# An antibody Fv against a bacterial thioredoxin

The starting design is an antibody Fv modelled against a bacterial thioredoxin, a small thiol reductase.

Target sequence: MNRGILYFSAPWCGPCKVMSPLIEQMEKQGKIKVKKINVDYDAQMPQKYSVKSVPTLILTDLDGNEISRKIGNLSEQQIQDFYNG

Starting design: VH: EVQLVESGGGLVQPGGSLRLSCAASGFTFRDFPMHWVRQAPGKGLEWVASIRIISGRTSYADSVKGRFTISADTSKNTAYLQMNSLRAEDTAVYYCARIPEVSGTPYKFPLHLAYWGQGTLVTVSS VL: DIQMTQSPSSLSASVGDRVTITCRASQSIGNNLAWYQQKPGKAPKLLIYSASTLQSGVPSRFSGSRSGTDFTLTISSLQPEDFATYYCQQMNLISMSATFGQGTKVEIK

Predicted starting complex, target first:
Amino acid sequence: MNRGILYFSAPWCGPCKVMSPLIEQMEKQGKIKVKKINVDYDAQMPQKYSVKSVPTLILTDLDGNEISRKIGNLSEQQIQDFYNG
Amino acid sequence: EVQLVESGGGLVQPGGSLRLSCAASGFTFRDFPMHWVRQAPGKGLEWVASIRIISGRTSYADSVKGRFTISADTSKNTAYLQMNSLRAEDTAVYYCARIPEVSGTPYKFPLHLAYWGQGTLVTVSS
Amino acid sequence: DIQMTQSPSSLSASVGDRVTITCRASQSIGNNLAWYQQKPGKAPKLLIYSASTLQSGVPSRFSGSRSGTDFTLTISSLQPEDFATYYCQQMNLISMSATFGQGTKVEIK
């Protein structure tokens, strides 16, 4: 599957404290391909994708083009459905 | 309880230097950007500087660029404002301030200052 | 660089009056605008963020709205404790630089 998730988070994001471990576990299990972006380190990526909320997941193709996005906490099944959809 | 306490204000001559401190407690210090905002006597609020403590990235108002340096020491939970080449127009109460945590909907980046210290007065006078 | 032009600089009003304060951004900032109240000798207090969202503990007589780059703070029925100076503020998402309006002093008539 030629796609990936951009996962936008921040250390000052309470909901991200639940979602980040879940994203990391799903990546380690090979269920998703993800690039984790901390908005306090990376000033360019939030601007490139017009990200104004955390947590935000953006589904992209191999060239980085946005396919769809979800804002807020998702369950494991919802993340899997998002990745596969 | 989030607390921000400024110190280090005082009287200094033009051209002098002063370092302000913002002691933080009640939260994970490195997780939050820290801001300095000043207010000259009888005047409005002016943002001065910000630091993203976790990355070390800083930004400054044009009025203080090259003269002021914001920094943080995570081992002391303290942010600093080093002020050099002070001018009379730098006379102000200096506040440190912090954004809120994102806790739920609407999940938007907090672009506002929910927590403020009491301020510390800097007077630049001959 | 974004400029915030706040008006009026001051106003006189009576208890019970409807008060309207305006802030204009020099370019689009979306809903990224906050309103603060400040009383003499005190730090500013957050009233409204994201243009129209009321901070917890702030009375419902305060409201905020946006039309394009024009932002309005409304006090529907002024109370004695509302005599203060009010500031609008925007913050840049990337740099975290901020700009405040010049302030509006609300005085008793």
């Amino acid at each position: 599957m030629n796609r990936g998730i951009l996962y936008f988070s921040a250390p000052w994001c309470g909901p991200c404290k639940v979602m980040s471990p879940l994203i990391e576990q799903m990546e380690k299990q090979g269920k998703i391909k993800v690039k984790k972006i901390n908005v306090d380190y990376d000033a360019q990526m939030p601007q490139k994708y017009s990200v104004k909320s955390v947590p935000t997941l953006i589904l992209t193709d191999l060239d980085g083009n946005e396919i769809s996005r979800k804002i807020g906490n998702l369950s494991e099944q919802q993340i899997q459905d998002f990745y596969n959809g | 309880e989030v607390q921000l306490v400024e110190s280090g204000g005082g009287l200094v001559q033009p051209g002098g230097s002063l370092r302000l401190s913002c002691a933080a407690s009640g939260f994970t210090f490195r997780d939050f950007p820290m801001h300095w905002v000043r207010q000259a006597p009888g005047k409005g609020l002016e943002w001065v500087a910000s630091i993203r403590i976790i990355s070390g990235r800083t930004s400054y108002a044009d009025s203080v660029k090259g003269r002021f340096t914001i920094s943080a020491d995570t081992s002391k939970n303290t942010a600093y404002l080093q002020m050099n080449s002070l001018r009379a127009e730098d006379t102000a109460v200096y506040y440190c301030a912090r954004i809120p945590e994102v806790s739920g909907t609407p999940y938007k980046f907090p672009l506002h200052l929910a927590y403020w210290g009491q301020g510390t007065l800097v007077t630049v006078s001959s | 660089d974004i400029q915030m032009t706040q008006s009026p600089s001051s106003l006189s009003a009576s208890v019970g009056d409807r008060v309207t304060i305006t802030c204009r951004a020099s370019q689009s900032i979306g809903n990224n605008l906050a309103w603060y109240q400040q009383k003499p000798g005190k730090a500013p207090k957050l009233l409204i963020y994201s243009a129209s969202t009321l901070q917890s503990g702030v009375p419902s007589r305060f409201s905020g709205s946006r039309s394009g780059t024009d932002f309005t703070l409304t006090i529907s029925s002024l109370q004695p404790e509302d005599f203060a100076t009010y500031y609008c503020q925007q913050m840049n998402l990337i740099s975290m630089s901020a700009t405040f309006g010049q302030g509006t002093k609300v005085e008793i008539k």

Residues are numbered sequentially along each chain, not by an antibody scheme. Antibody residues are marked heavy or light, and all others belong to the target. Every structure and outcome here is a prediction, with no affinity measurement behind it.

The heavy chain makes most of the contacts. Heavy F32 and P33 from CDR-H1 gather around target W12 with heavy I99, V102, F109 and P110 from CDR-H3. CDR-H3 also hydrogen-bonds to the target backbone at K52 and V54. CDR-H2 lies over target D40 and Y41, while light I94 rests against target A43. Each round starts from the best design so far, called the parent.

## CDR-H3 and CDR-H1 around target W12 and P15

Round 1 tests heavy F109Y. The phenylalanine sits among target W12, V39, V51, K52, S53 and V54, and its backbone hydrogen-bonds to that of K52. The modelled interface deteriorates sharply, and the variant has no reliable pose. Tyrosine adds only a hydroxyl, so this largely nonpolar pocket probably lacks the room or a polar partner for it.

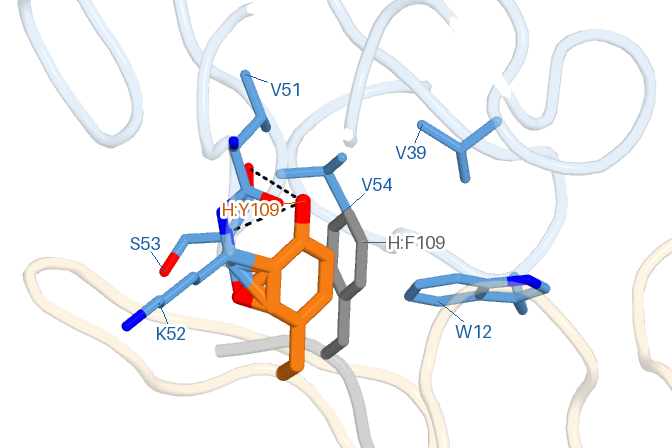
Heavy F109Y, with the old side chain in gray, the new one in orange, and target W12, V39 and V51 to V54 in blue. In every panel, a dashed line is a polar contact in that particular model; some don't hold up in repeat predictions, and the text doesn't count them.

Round 2 makes heavy P33T, replacing a proline that lies against target W12. This is predicted to be severely damaging. The antibody cannot be placed with confidence, so the new contacts are unknown. Proline may both offer a compact surface to the indole and hold CDR-H1 in shape.

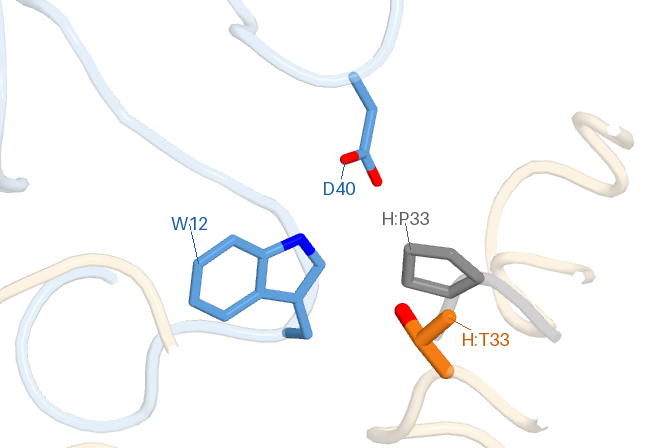
Heavy P33T beside target W12 and D40.

Round 3 tries heavy F109W on the phenylalanine lodged between target W12, V39 and the V51 to V54 segment. The modelled interface deteriorates greatly, leaving no dependable pose. Tryptophan is still aromatic, which suggests that its larger ring system is the wrong shape for the pocket.

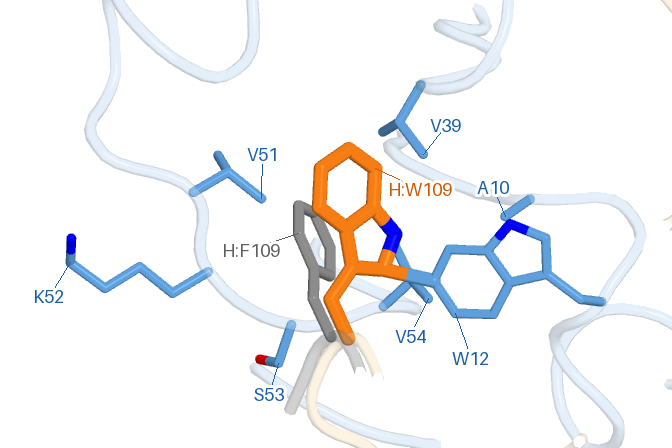
Heavy F109W among target A10, W12, V39 and V51 to V54.

In round 4, heavy S103A replaces a serine that only grazes target P15. The modelled interface improves, and this variant becomes the parent. Alanine makes equally faint contact with P15, so the contacts do not explain the gain. An effect on the conformation of CDR-H3 is one possibility.

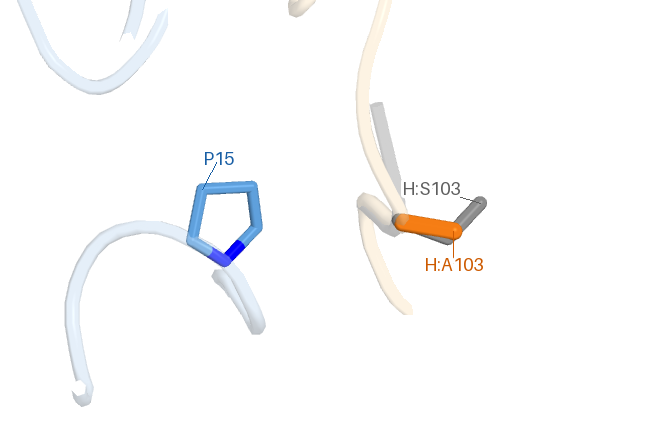
Heavy S103A next to target P15.

Round 5 introduces heavy Y107L. The tyrosine spreads across target P15, V54, P55, I71 and G72, and pairs its backbone with that of V54. The replacement is predicted to be highly damaging, and no trustworthy pose emerges. Leucine is hydrophobic, but its shorter, branched side chain probably cannot cover the surface that the flat ring does.

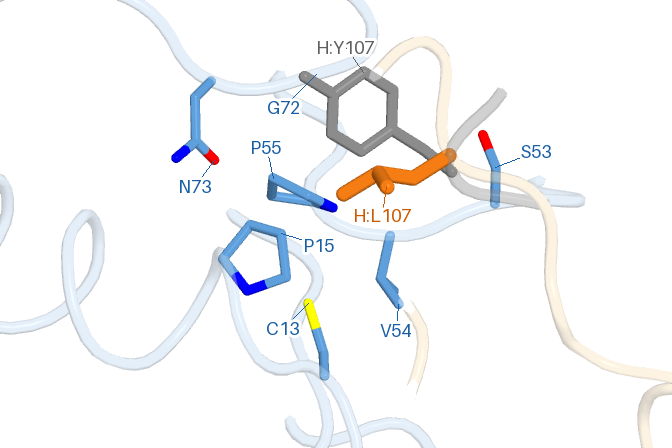
Heavy Y107L with target C13, P15, S53, V54, P55, G72 and N73.

## The heavy-chain loops from target P15 to Y41

Round 6 tests heavy R57W in CDR-H2. In this parent the arginine merely brushes target Y41, D42 and A43. The modelled interface deteriorates. Tryptophan finds no stable contact with the target, and a flexible, positively charged side chain may be a better match for the acidic surface around target D40 and D42.

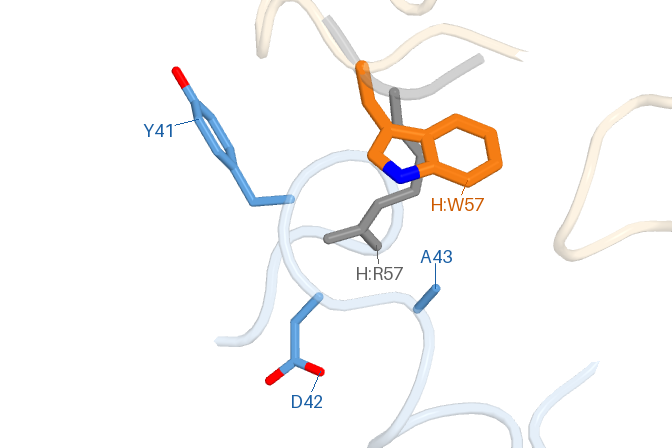
Heavy R57W near target Y41, D42 and A43.

Round 7 makes heavy G104F, at a glycine in marginal contact with target P15. The predicted damage is severe, and the position of the antibody becomes uncertain. The loop may need a backbone conformation that glycine adopts easily, or there may be no space for a ring. A residue with little contact is not necessarily free to change.

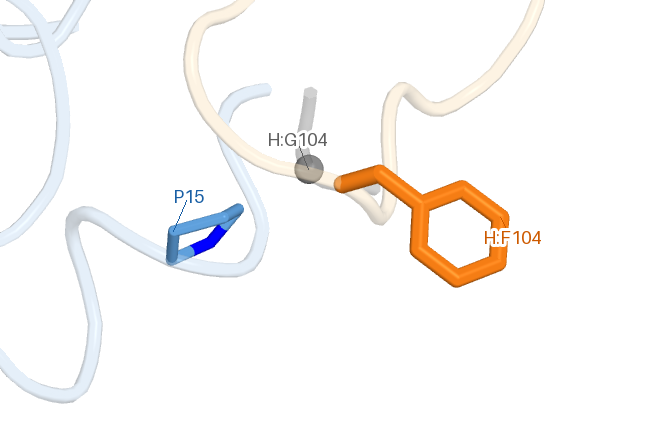
Heavy G104F beside target P15.

In round 8, heavy F32V replaces a ring that rests on target W12. The modelled interface deteriorates drastically, with no reliable pose to inspect. Valine is likely too short to reproduce the aromatic packing against the tryptophan, and it may also support CDR-H1 less well.

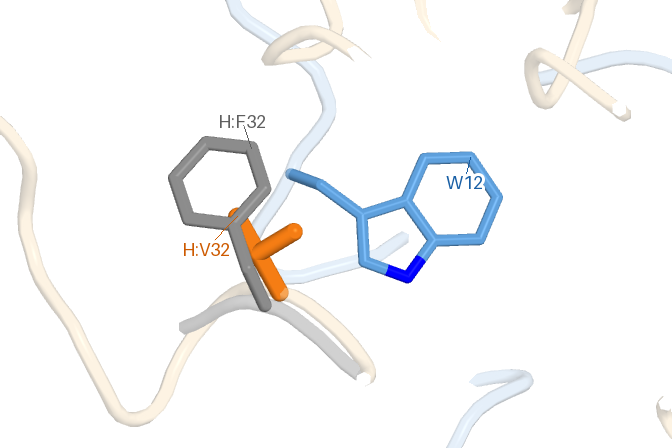
Heavy F32V near target W12, with the variant laid onto the parent's pose.

Round 9 tries heavy P110K, at the CDR-H3 proline that touches target W12. It is predicted to be very damaging, and the complex has no well-defined arrangement. Lysine removes a backbone restraint next to heavy F109 and brings a charge into a nonpolar cluster. Either could account for the result.

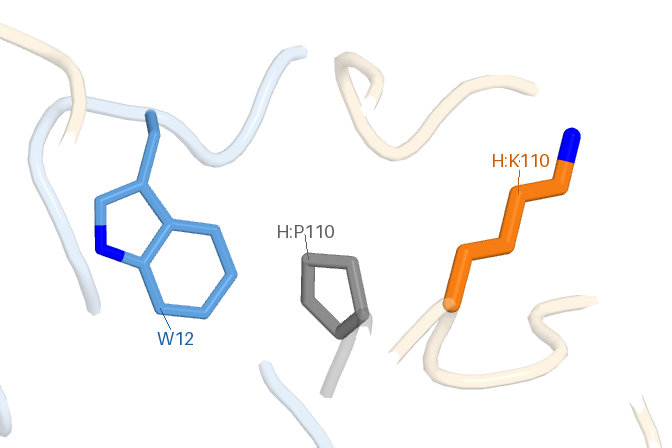
Heavy P110K next to target W12.

Round 10 introduces heavy S55I. The serine hydrogen-bonds to the backbone of target D40 and leans on Y41. The modelled interface deteriorates steeply. Isoleucine still meets Y41 but loses the hydrogen bond, while heavy I54 comes away from target D40 and light I94 from target Q47. The small hydroxyl-bearing side chain seems to help seat CDR-H2, with consequences beyond its own position.

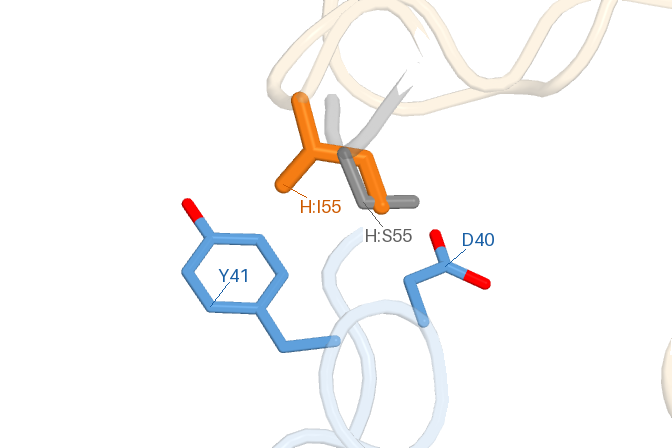
Heavy S55I with target D40 and Y41.

## CDR-L3 and the target's P46 to K52 segment

Round 11 tests light I94Y. In the current parent, the isoleucine lies against target Q47. The replacement is predicted to be advantageous and is carried forward with heavy S103A. Tyrosine keeps Q47, reaches P46 and hydrogen-bonds to the backbone of V51. Elsewhere, heavy R57 gains packing against target A43. The longer side chain probably helps by combining a broad packing face with a polar tip that can reach the target backbone.

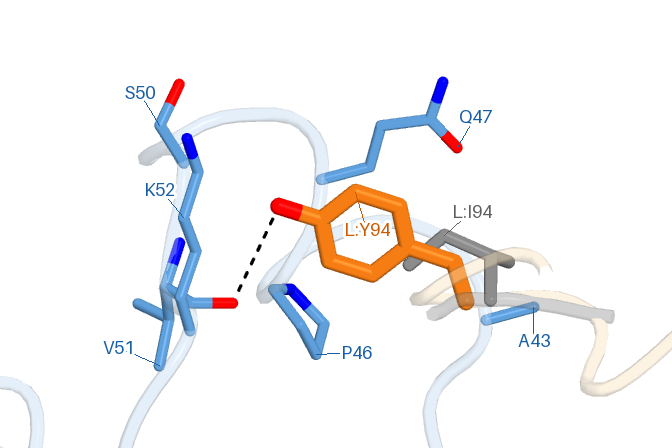
Light I94Y among target A43, P46, Q47, S50, V51 and K52.

Round 12 makes light L93F, replacing a leucine that rests on target K52. Here the modelled interface deteriorates. Phenylalanine contacts target W12 and V39 instead, and heavy E101 gains a salt bridge to target K17. However, heavy P33 loses W12, and heavy I54 loses both its packing on target P11 and its backbone hydrogen bond to Y41. The ring appears to intrude on a site the heavy chain already covers, displacing more useful interactions than it adds.

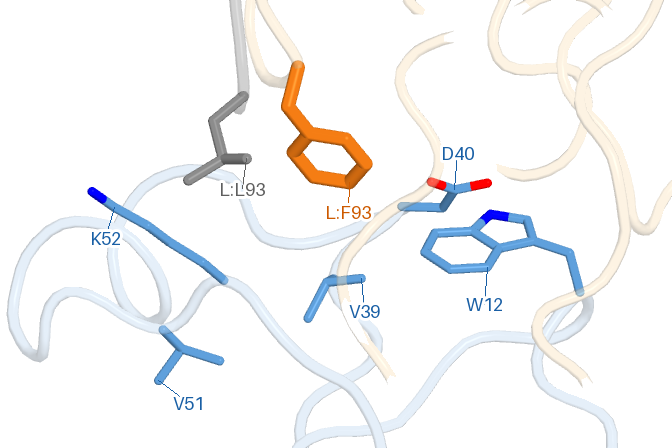
Light L93F with target W12, V39, D40, V51 and K52.

## The centre and rim of the heavy-chain footprint

In round 13, heavy I99W replaces an isoleucine in contact with target W12. This is predicted to be strongly damaging. The new tryptophan still touches W12, but heavy R57 loses its hydrogen bond to the backbone of target V39 and its packing on Y41. Extra bulk at the centre may shift the target relative to CDR-H2.

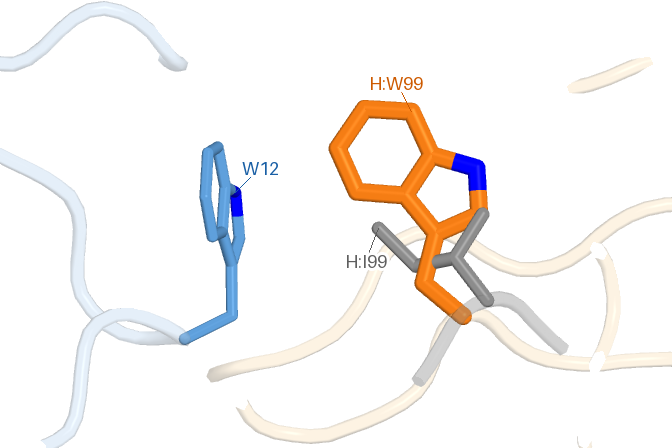
Heavy I99W beside target W12.

Round 14 tries heavy S55W, at the serine that touches target Y41 and hydrogen-bonds to the D40 backbone. The modelled interface deteriorates. Tryptophan covers target N38, D40 and Y41, and heavy R52 gains a hydrogen bond to the V39 backbone. Against that, the serine's bond is gone, and heavy I54 loses its packing on D40 and its backbone bond to Y41. Isoleucine did more harm here, so size alone is an unlikely cause. Both replacements remove the hydroxyl and disturb heavy I54.

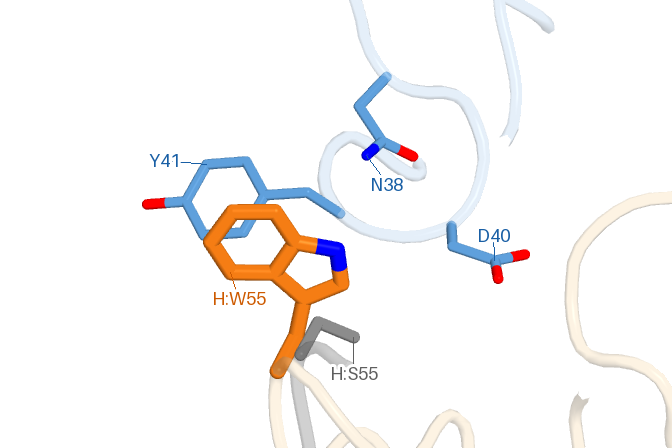
Heavy S55W with target N38, D40 and Y41.

Round 15 introduces heavy D31E, lengthening an acidic side chain that sits against target P11. The replacement is predicted to be tolerated, with no clear gain, and the parent stays. Glutamate keeps P11 and adds a salt bridge to target K17. That pairing may be worth little because water competes for the charges and the longer side chain must give up mobility.

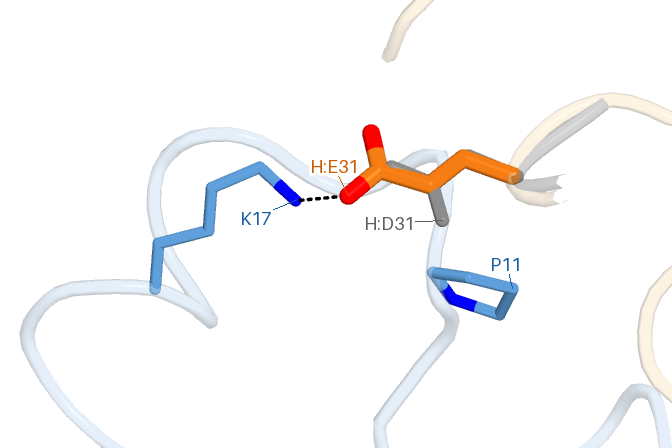
Heavy D31E near target P11 and K17.

Round 16 tests heavy R57K. The arginine is more engaged in this parent than in round 6, hydrogen-bonding to the backbones of target V39 and D40 and lying against D40, Y41 and A43. The change is predicted to be damaging. Like tryptophan, lysine makes no lasting contact. Since it keeps the positive charge, the likely loss is the flat guanidinium group and its ability to donate hydrogen bonds in several directions.

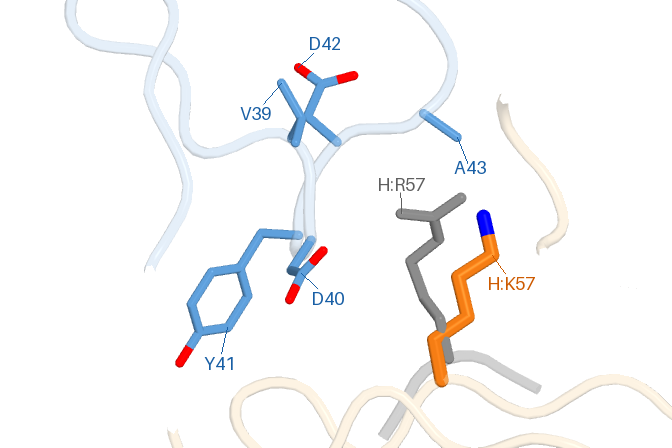
Heavy R57K alongside target V39, D40, Y41, D42 and A43.

Round 17 makes heavy F109E, at the ring enclosed by target W12, V39 and V51 to V54. The modelled interface deteriorates severely, and no credible pose remains. Burying a carboxylate among valines is probably costly, even with target K52 nearby. Together with the tyrosine and tryptophan results, this suggests a pocket that selects for both shape and nonpolar character.

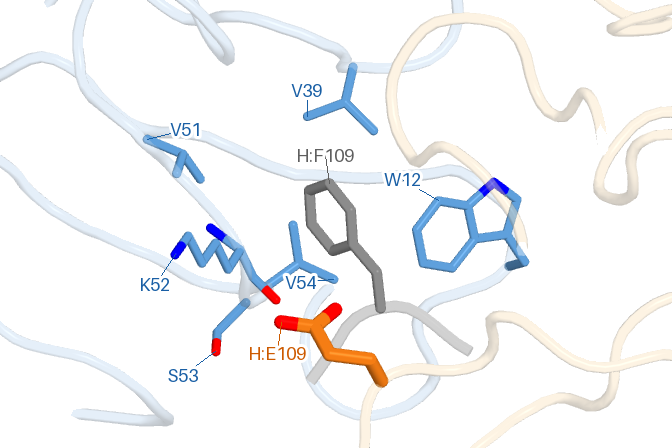
Heavy F109E among target W12, V39 and V51 to V54, with the variant laid onto the parent's pose.

In round 18, heavy K108R replaces a lysine that skims target K52 and S53. The modelled interface is essentially unchanged, so the parent is kept. Arginine makes the same glancing contacts, which suggests that either long basic side chain will do.

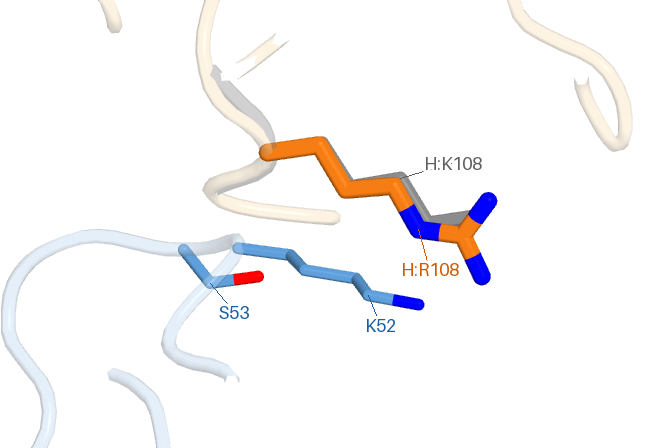
Heavy K108R near target K52 and S53.

## What this target wants from a binder

The best design carries heavy S103A + light I94Y. Its modelled interface improves greatly on that of the starting design and is predicted with confidence.

Final design: VH: EVQLVESGGGLVQPGGSLRLSCAASGFTFRDFPMHWVRQAPGKGLEWVASIRIISGRTSYADSVKGRFTISADTSKNTAYLQMNSLRAEDTAVYYCARIPEVAGTPYKFPLHLAYWGQGTLVTVSS VL: DIQMTQSPSSLSASVGDRVTITCRASQSIGNNLAWYQQKPGKAPKLLIYSASTLQSGVPSRFSGSRSGTDFTLTISSLQPEDFATYYCQQMNLYSMSATFGQGTKVEIK

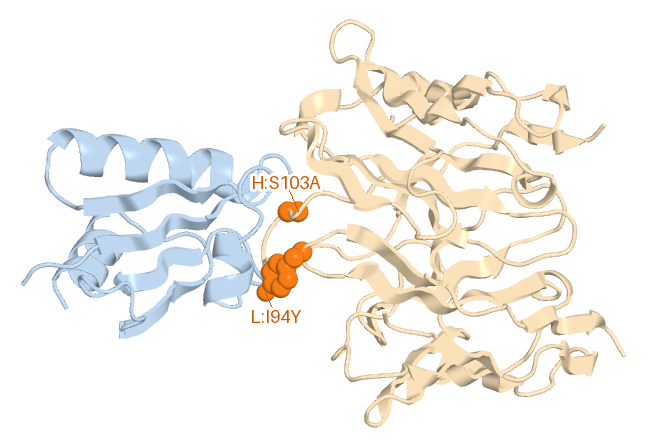
The whole final complex, with the target in pale blue, the antibody in pale orange, and the side chains from heavy S103A + light I94Y as orange spheres.

The predictions favor a closely fitted, nonpolar surround for target W12: an aromatic ring at heavy 32, prolines at heavy 33 and 110, and a moderate aliphatic side chain at heavy 99. They favor phenylalanine at heavy 109 for the adjoining valine-lined pocket, and tyrosine at heavy 107 for the surface spanning target P15, P55 and I71. Backbone hydrogen bonds from heavy V102, Y107 and F109 accompany this packing.

Along target V39 to Y41, the predicted preference is for well-placed polar groups. Serine at heavy 55 and arginine at heavy 57 bond to the target backbone, beside the packing of heavy I54 and the salt bridge from heavy R52 to target D40.

The predicted gains lie at the margins: alanine at heavy 103, for reasons the contacts leave open, and tyrosine at light 94, which both packs and reaches the target backbone. Conservative replacements at heavy 31 and 108 make little difference. The predictions argue against adding bulk or charge around target W12, trading the contacting aromatic rings for aliphatic side chains, putting a large residue at heavy 104, or giving up CDR-H2 hydrogen bonds for extra contact surface.